# Minibinder edits against a Balneolaceae GIN domain protein

The starting design was a 67-residue minibinder that laid two helices across the strands of its target, a putative auto-transporter adhesin head GIN domain-containing protein from Balneolaceae.

Target sequence, possibly a single domain: MKKATYILSALLLTTIFATNAVAQVTHLRTFELKPFNEIVFDSETEIIIIKSTRNQLSISGDSTFIAEFEVENSENKLSFELDKDQSEKVVRVIVEYTTLDRAVTSGSGQYYFVKLDEENLKIYNEDGKISLRGRTDSIKIYSEKGENDFSNLTVKNMLAYLGEAATILEPKNQ

Starting design: MSKKEKKEKRRKKEKLRKQFKSELVSKLDKQVEKNQKQKKPLEDSIKDLRKIRKKLRKKYQKKFKKI

The predicted pose of the binder on its target:
């Protein structure tokens, strides 16, 4: 059972690298992050947010843009903004975190939260496409017009405050 | 418009978006906790949150127009 979990995680990472290896003129940057428990992302690209034993951001894409890319990481927050033009220059963003209490997402990007293992999670998703995989004891979500896929989330207590244009795929084991 | 002016305008817009998000999250979080302590029905809580969002968006739309 532990080998199957490790193999699945390794396959996900390997698949991502193999797919992006065909991309031309790419550069990879890695940021060692100070501790944080809140993320604030606004983007038009795909971002993977994964529970880990370290706080790290990896970004790849157009070498000129990646060389100039900056993140804000202070006051227990990690944040960055990628507009449409900047998002087109990004191939992949992977955010590794050790603690997470709140996520604020906006823009039409896709946000994949994987290996969640939390006690209390708060999500403010204005208009993004988010997918949560793992578990949390409780979750509170506000979403004005986002797409919220919780079908692979195990949760004991959920409160959802959804705008008329927001959608949610609920957890199966409620 | 010069390159310098375009960069300055972009930076001001980014600052306003950050301010809006920070203020919105703070106000919504506070209202959710208040409504939960009062055991307010979910439909009424959603209306409270929408009102906060609507008011704050109008405030920031005016600020964006000045840029």
């Amino acid at each position: 059972m532990k080998k199957a979990t490790y193999i699945l995680s390794a396959l996900l990472l390997t698949t991502i690298f193999a797919t992006n290896a065909v991309a031309q003129v790419t550069h990879l940057r890695t940021f060692e992050l100070k501790p944080f428990n809140e993320i604030v992302f606004d983007s038009e690209t795909e971002i993977i947010i994964i529970k880990s034993t370290r706080n790290q951001l990896s970004i790849s894409g157009d070498s000129t843009f990646i060389a100039e890319f900056e993140v804000e990481n202070s006051e227990n927050k990690l944040s960055f903004e990628l507009d449409k033009d900047q998002s087109e220059k990004v191939v992949r963003v992977i955010v590794e975190y050790t603690t997470l209490d709140r996520a604020v997402t906006s823009g039409s990007g896709q946000y994949y939260f994987v290996k969640l293992d939390e006690e209390n999670l708060k999500i403010y998703n204005e208009d993004g496409k988010i997918s949560l995989r793992g578990r949390t004891d409780s979750i509170k979500i506000y979403s004005e017009k986002g797409e919220n896929d919780f079908s692979n989330l195990t949760v004991k207590n959920m409160l959802a405050y959804l705008g008329e244009a927001a959608t949610i795929l609920e957890p199966k084991n409620q | 418009m010069s390159k310098k002016e375009k960069k300055e305008k972009r930076r001001k817009k980014e600052k306003l978006r950050k301010q809006f998000k920070s203020e919105l999250v703070s106000k919504l979080d506070k209202q959710v906790e208040k409504n939960q302590k009062q055991k307010k029905p979910l439909e009424d809580s959603i209306k409270d949150l929408r009102k906060i969002r609507k008011k704050l968006r109008k405030k920031y739309q005016k600020k964006f127009k000045k840029i």

The binder's Val25, Leu28 and Val32 in helix 1, with Leu42, Ile46 and Leu49 in helix 2, covered a patch built around target Tyr124, Tyr142 and Tyr161. Around it, the binder's Arg17, Lys21 and Arg53, among others, paired with acidic target residues. All structures and outcomes here came from computation, not from experiment. Each candidate was compared with the baseline, the best design up to that point.

Candidate 1. The variant with glutamate 14 to arginine and valine 32 to methionine, both in helix 1, showed a predicted gain in affinity. Glu14 had sat near the like charge of target Glu81, whereas arginine formed a salt bridge with it. The longer Met32 kept valine's contact with target Tyr161 and also reached Tyr124. Either edit could have helped, and both entered the baseline.

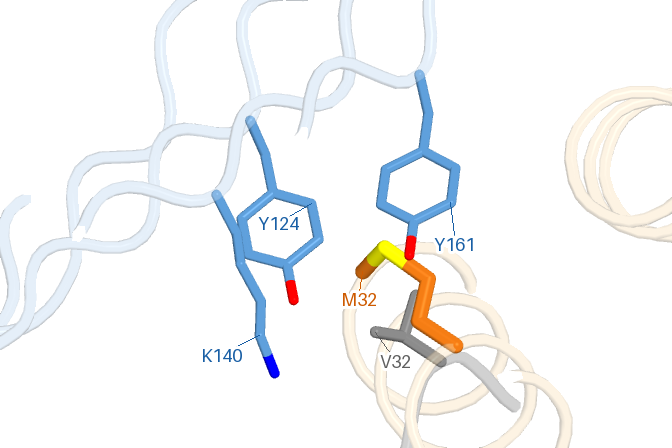
Valine 32 to methionine beside target Tyr124, Lys140 and Tyr161, with the old side chain gray, the new one orange and target residues blue. Only one of the repeated predictions is pictured each time, with dashes for its possible hydrogen bonds; some don't hold up in repeat predictions, and the text doesn't count them.

Candidate 2. Introduced into the baseline, arginine 17 to lysine and methionine 32 to tyrosine produced a large loss in predicted binding. Arg17 had paired with target Glu81, and Met32 had rested on target Tyr124 and Tyr161. The candidate could not be placed reliably, so a poor fit for the rigid ring was only a guess.

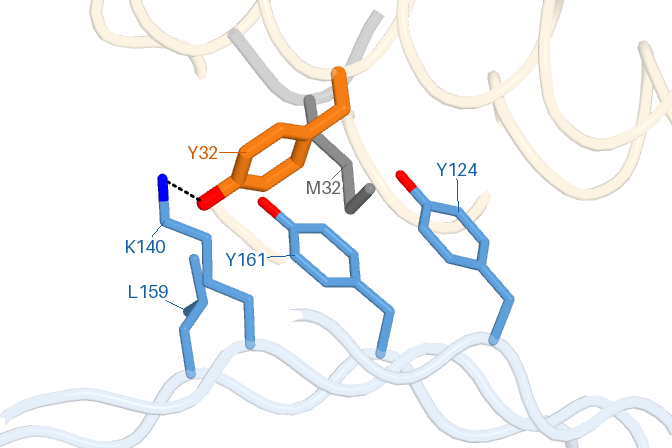
Methionine 32 to tyrosine, near target Tyr124, Leu159 and Tyr161.

Candidate 3. Lysine 21 to histidine with isoleucine 46 to asparagine was predicted to be strongly affinity-reducing. Lys21 had formed a salt bridge with target Asp42 and a hydrogen bond with Ser106, while Ile46 had lain against target Tyr161. No dependable pose emerged, but a mostly neutral histidine and a polar asparagine seemed ill suited to those roles.

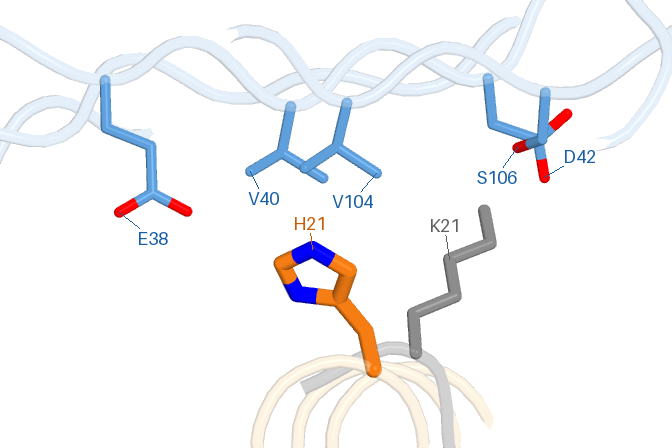
Lysine 21 to histidine, near target Asp42, Val104 and Ser106.

Candidate 4. The variant with leucine 49 to serine and arginine 50 to glutamine, both in helix 2, showed a large loss in computed affinity. Leu49 had covered target Tyr142 and Tyr161, and Arg50 had touched target Glu164. The new arrangement was uncertain, though a small serine may have left the two rings uncovered.

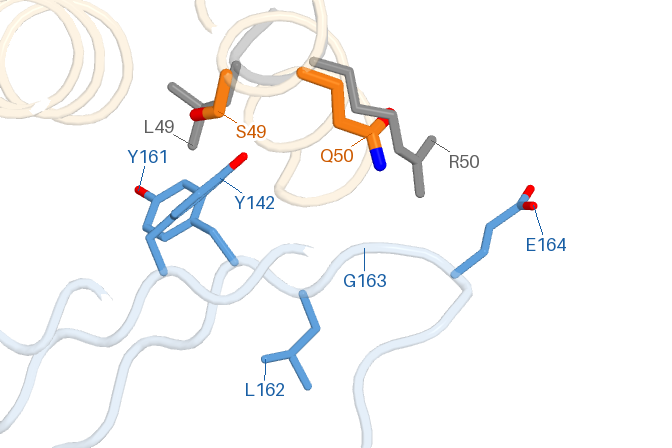
Leucine 49 to serine and arginine 50 to glutamine, near target Tyr142, Tyr161 and Glu164.

Candidate 5. In the baseline, leucine 42 to histidine and arginine 53 to lysine lowered predicted binding. His42 still met target Tyr161 and added a hydrogen bond to the backbone of Ala160. Lys53 kept arginine's salt bridges to target Glu126 and Glu144. The contacts did not explain the loss.

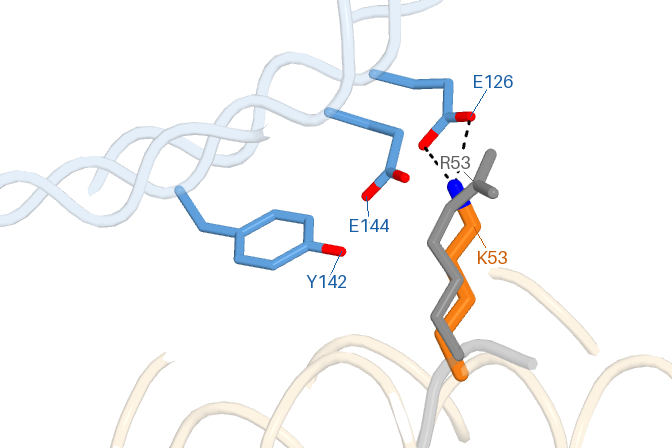
Arginine 53 to lysine, with target Glu126, Tyr142 and Glu144.

Candidate 6. Valine 25 to methionine with arginine 50 to tyrosine was modelled as strongly affinity-reducing. Val25 had nestled among target Arg102, Val104 and Tyr124, and Arg50 had lain beside the target's acidic Glu164. Crowding at position 25 or the lost charge at 50 were possible causes, but there was no trustworthy structure to check.

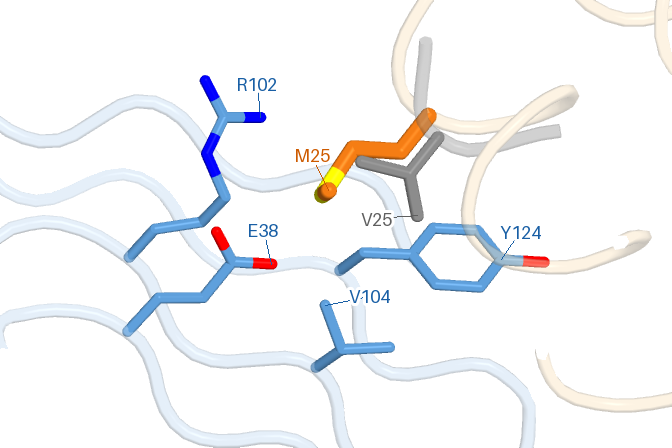
Valine 25 to methionine, among target Arg102, Val104 and Tyr124.

Candidate 7. The variant with lysine 39 to alanine and leucine 42 to isoleucine showed a gain in predicted affinity. Position 39, in the binder's loop, had no lasting target contact with either side chain, and Ile42 leaned on target Tyr161 as leucine had. The contacts offered no clear reason for the gain. Both edits were carried forward.

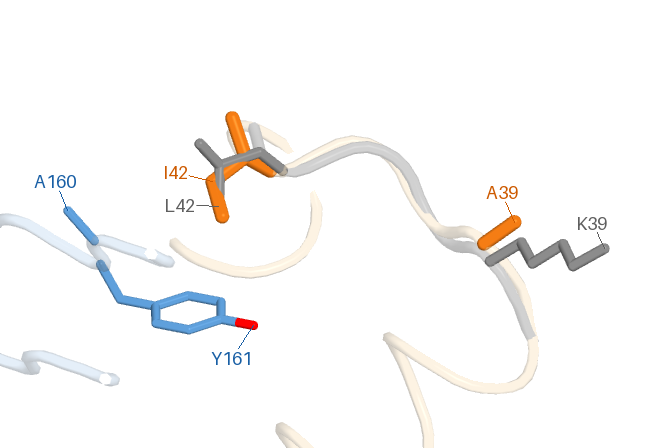
Leucine 42 to isoleucine and lysine 39 to alanine, with target Ala160 and Tyr161.

Candidate 8. Added to the new baseline, leucine 28 to valine and arginine 50 to lysine produced a loss in modelled binding. Val28 retained leucine's contacts with target Tyr124 and Tyr142, and Lys50, like arginine, only grazed the target around Gly163 and Glu164. The shorter valine may have filled its space less well, although its partners were unchanged.

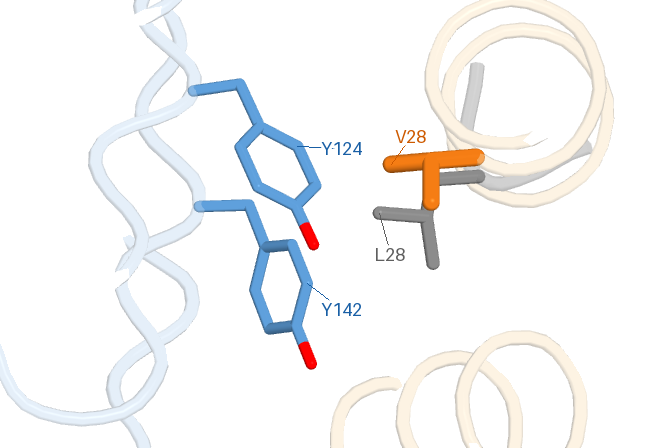
Leucine 28 to valine, beside target Tyr124 and Tyr142.

Candidate 9. Arginine 14 to lysine with lysine 21 to tyrosine was computed to be strongly affinity-reducing. Lys14 lay against target Glu81, which Arg14 only brushed in this baseline. Tyr21 met target Val104 and kept the hydrogen bond to Ser106, but gave up the salt bridge to target Asp42, a plausible cost. Helix 2 also rearranged its salt bridges, and its Ile42 lost contact with target Tyr161.

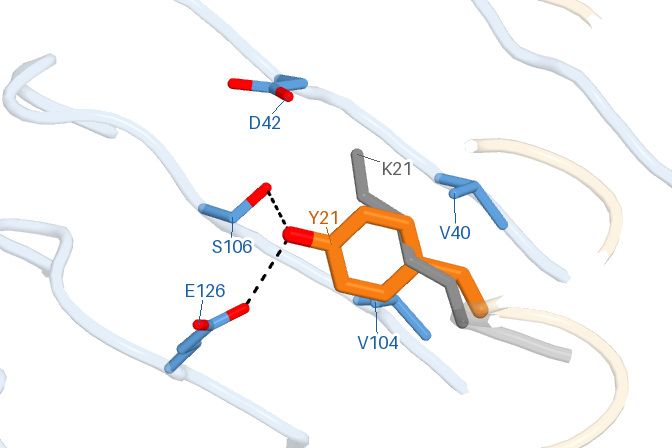
Lysine 21 to tyrosine, near target Asp42, Val104 and Ser106.

Candidate 10. The variant with glutamine 36 to alanine and isoleucine 42 to lysine showed a large predicted loss in affinity. Gln36, in helix 1, had hydrogen-bonded to target Lys140 and touched Leu159, and alanine did neither. Lys42 only skimmed target Tyr161, suggesting that a charged side chain replaced isoleucine's nonpolar packing poorly.

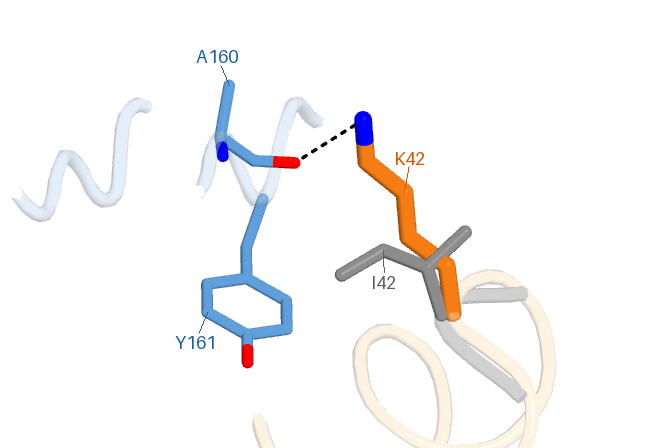
Isoleucine 42 to lysine, beside target Ala160 and Tyr161.

Candidate 11. Introduced into the baseline, valine 25 to alanine and arginine 53 to valine weakened predicted binding. Ala25 still touched target Arg102 but no longer reached Val104 or Tyr124. Val53 traded salt bridges with target Glu126 and Glu144 for contact with Tyr142. New interactions elsewhere, including binder Arg57 with target Glu126, apparently did not compensate.

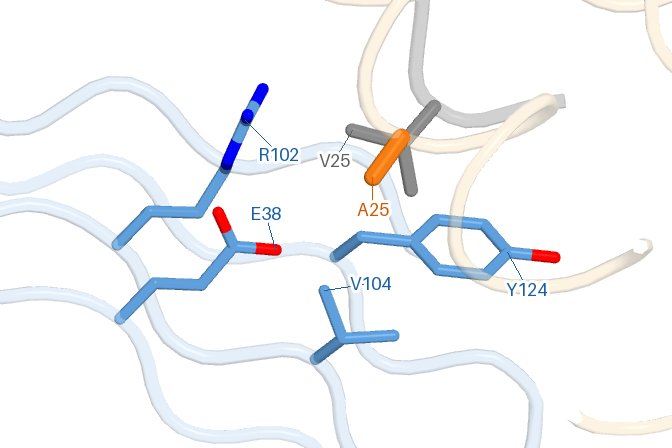
Valine 25 to alanine, among target Glu38, Arg102, Val104 and Tyr124.

Candidate 12. Isoleucine 42 to valine with leucine 49 to tyrosine was predicted to be affinity-reducing. Both positions stayed on target Tyr161, and position 49 on Tyr142 as well. Binder Arg50 gained a salt bridge to target Glu144, while binder Gln36 came away from target Leu159. These shifts left the cause unclear.

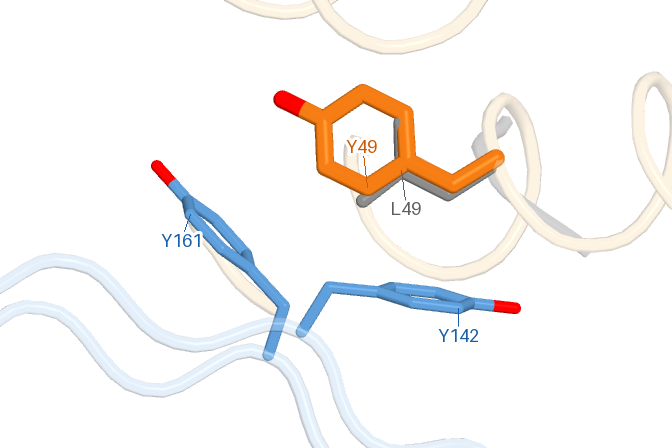
Leucine 49 to tyrosine, beside target Tyr142 and Tyr161.

Candidate 13. The variant with glutamine 36 to proline and isoleucine 42 to asparagine showed a large loss in modelled affinity. Pro36 lacked the hydrogen bond to target Lys140 and may have strained its helix. The polar Asn42 left target Tyr161 and scarcely reached Leu162. Among other shifts, target Glu144 switched its salt bridge from binder Arg53 to Arg50.

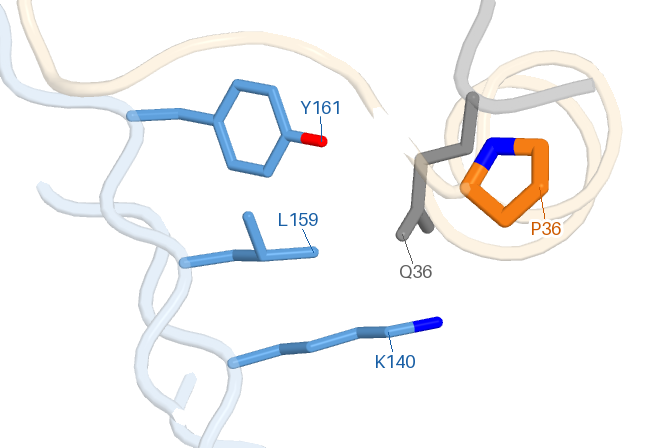
Glutamine 36 to proline, near target Lys140, Leu159 and Tyr161.

Candidate 14. Placed in the baseline, valine 25 to alanine and glutamine 36 to proline sharply reduced predicted binding. The edits shortened the side chain that had met target Arg102, Val104 and Tyr124, and removed the partner of target Lys140. Both could have loosened helix 1, but the pose was too uncertain to tell.

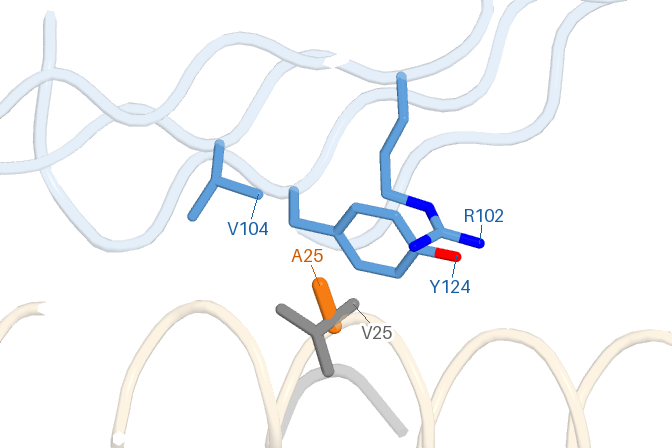
Valine 25 to alanine, with target Arg102, Val104 and Tyr124.

Candidate 15. Valine 25 to isoleucine with arginine 50 to glutamate was modelled as affinity-reducing. Ile25 kept all of valine's partners, while Glu50 lost arginine's faint contact with target Gly163 and Glu164. A negative charge near target Glu144 and Glu164 may have been unfavorable, even though binder Arg57 gained salt bridges to target Glu126 and Glu144.

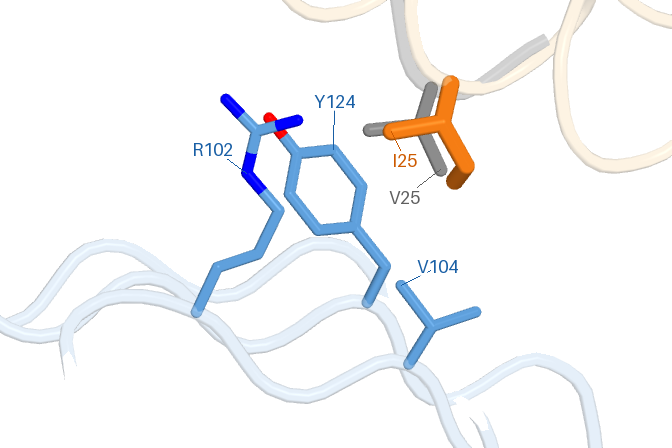
Valine 25 to isoleucine, among target Arg102, Val104 and Tyr124.

Candidate 16. The variant with arginine 17 to glutamine and valine 25 to isoleucine showed a large loss in predicted affinity. The neutral Gln17 lost the salt bridge to target Glu81, and Ile25 touched target Val104 and Tyr124 but not Arg102. Candidate 15 shared Ile25 and suffered less, which suggested that Arg17 mattered, without isolating it.

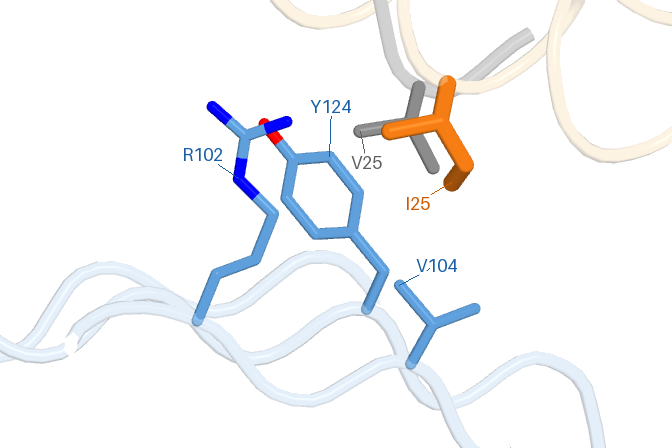
Valine 25 to isoleucine, beside target Arg102, Val104 and Tyr124.

Candidate 17. Introduced into the baseline, arginine 14 to tyrosine and methionine 32 to arginine produced a large loss in computed binding. Arg14 had lightly touched target Glu81 and Gln86, and Met32 had covered target Tyr124 and Tyr161. No reliable placement was found, though a positive charge on that aromatic patch, near target Lys140, could have been costly.

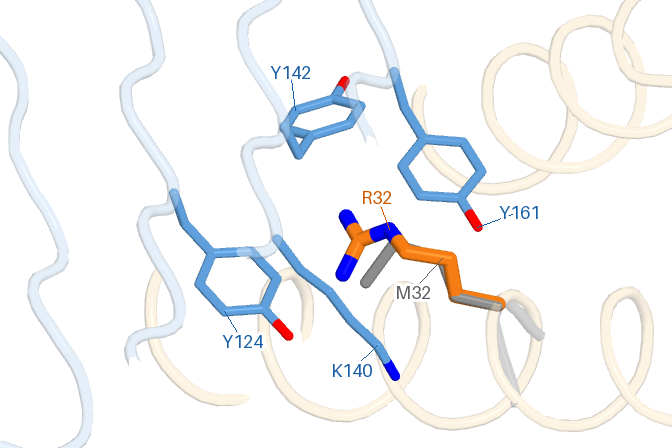
Methionine 32 to arginine, laid onto the earlier design's pose, with target Tyr124, Lys140, Tyr142 and Tyr161.

Candidate 18. Lysine 18 to alanine with aspartate 29 to phenylalanine, both in helix 1, was predicted to be strongly affinity-enhancing. Ala18 gave up a salt bridge to target Glu72 and just brushed target Val40 and Ser79. Phe29 exchanged aspartate's salt bridge to target Lys122 and hydrogen bond to Tyr124 for packing against Lys122, Ile123 and Lys140, whose long carbon chains may have suited a ring. Binder Arg11 and Arg14 now paired with target Glu70, and binder Lys15 met target Glu72. Binder Val25 and Met32 left target Tyr124, and Val25 also left target Arg102, suggesting that the helix had resettled. Neither edit could be credited alone, and both were kept.

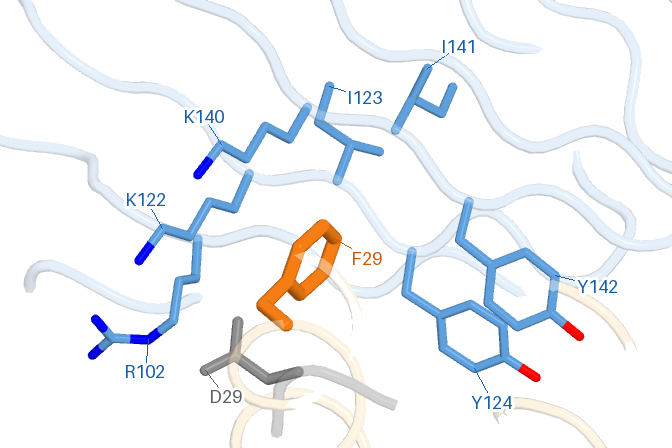
Aspartate 29 to phenylalanine, near target Lys122, Ile123, Tyr124 and Lys140.

Candidate 18 was the best design overall, with predicted binding far better than that of the start. It carried Arg14, Ala18, Phe29, Met32, Ala39 and Ile42.

Final design: MSKKEKKEKRRKKRKLRAQFKSELVSKLFKQMEKNQKQAKPIEDSIKDLRKIRKKLRKKYQKKFKKI

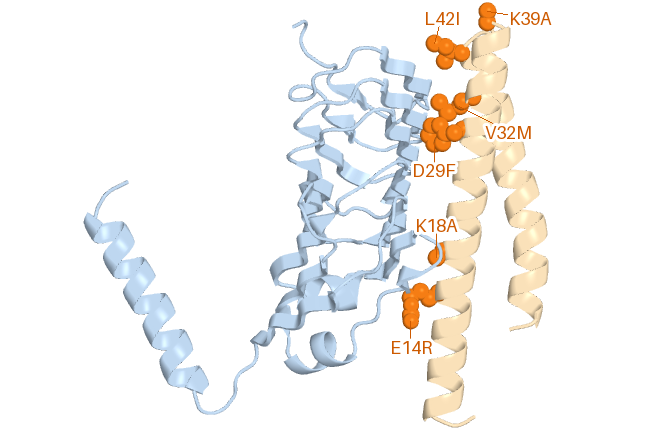
The final complex, with the target pale blue, the binder pale orange and side chains that differ from the start as orange spheres.

The predictions favored a nonpolar binder face over the target's Val104, Tyr124, Tyr142 and Tyr161. Because edits came in pairs, each position's preference remained an inference. The favored face had a compact valine at 25, leucines at 28 and 49, a flexible methionine at 32 and isoleucines at 42 and 46, extended by phenylalanine at 29 against target Lys122 and Lys140.

Around that face, they favored positive binder side chains opposite the target's acids: Arg11 and Arg14 at Glu70, Arg17 at Glu81, Lys21 at Asp42, Arg50 at Glu144 and Glu164, and Arg53 at Glu126. Not every salt bridge was needed, since the best design dropped those at binder positions 18 and 29. The predictions disfavored candidates that put polar or charged residues at 32, 42, 46 or 49, resized Val25, shortened Leu28, replaced Gln36 with alanine or proline, or removed the positive charge at 17, 21, 50 or 53.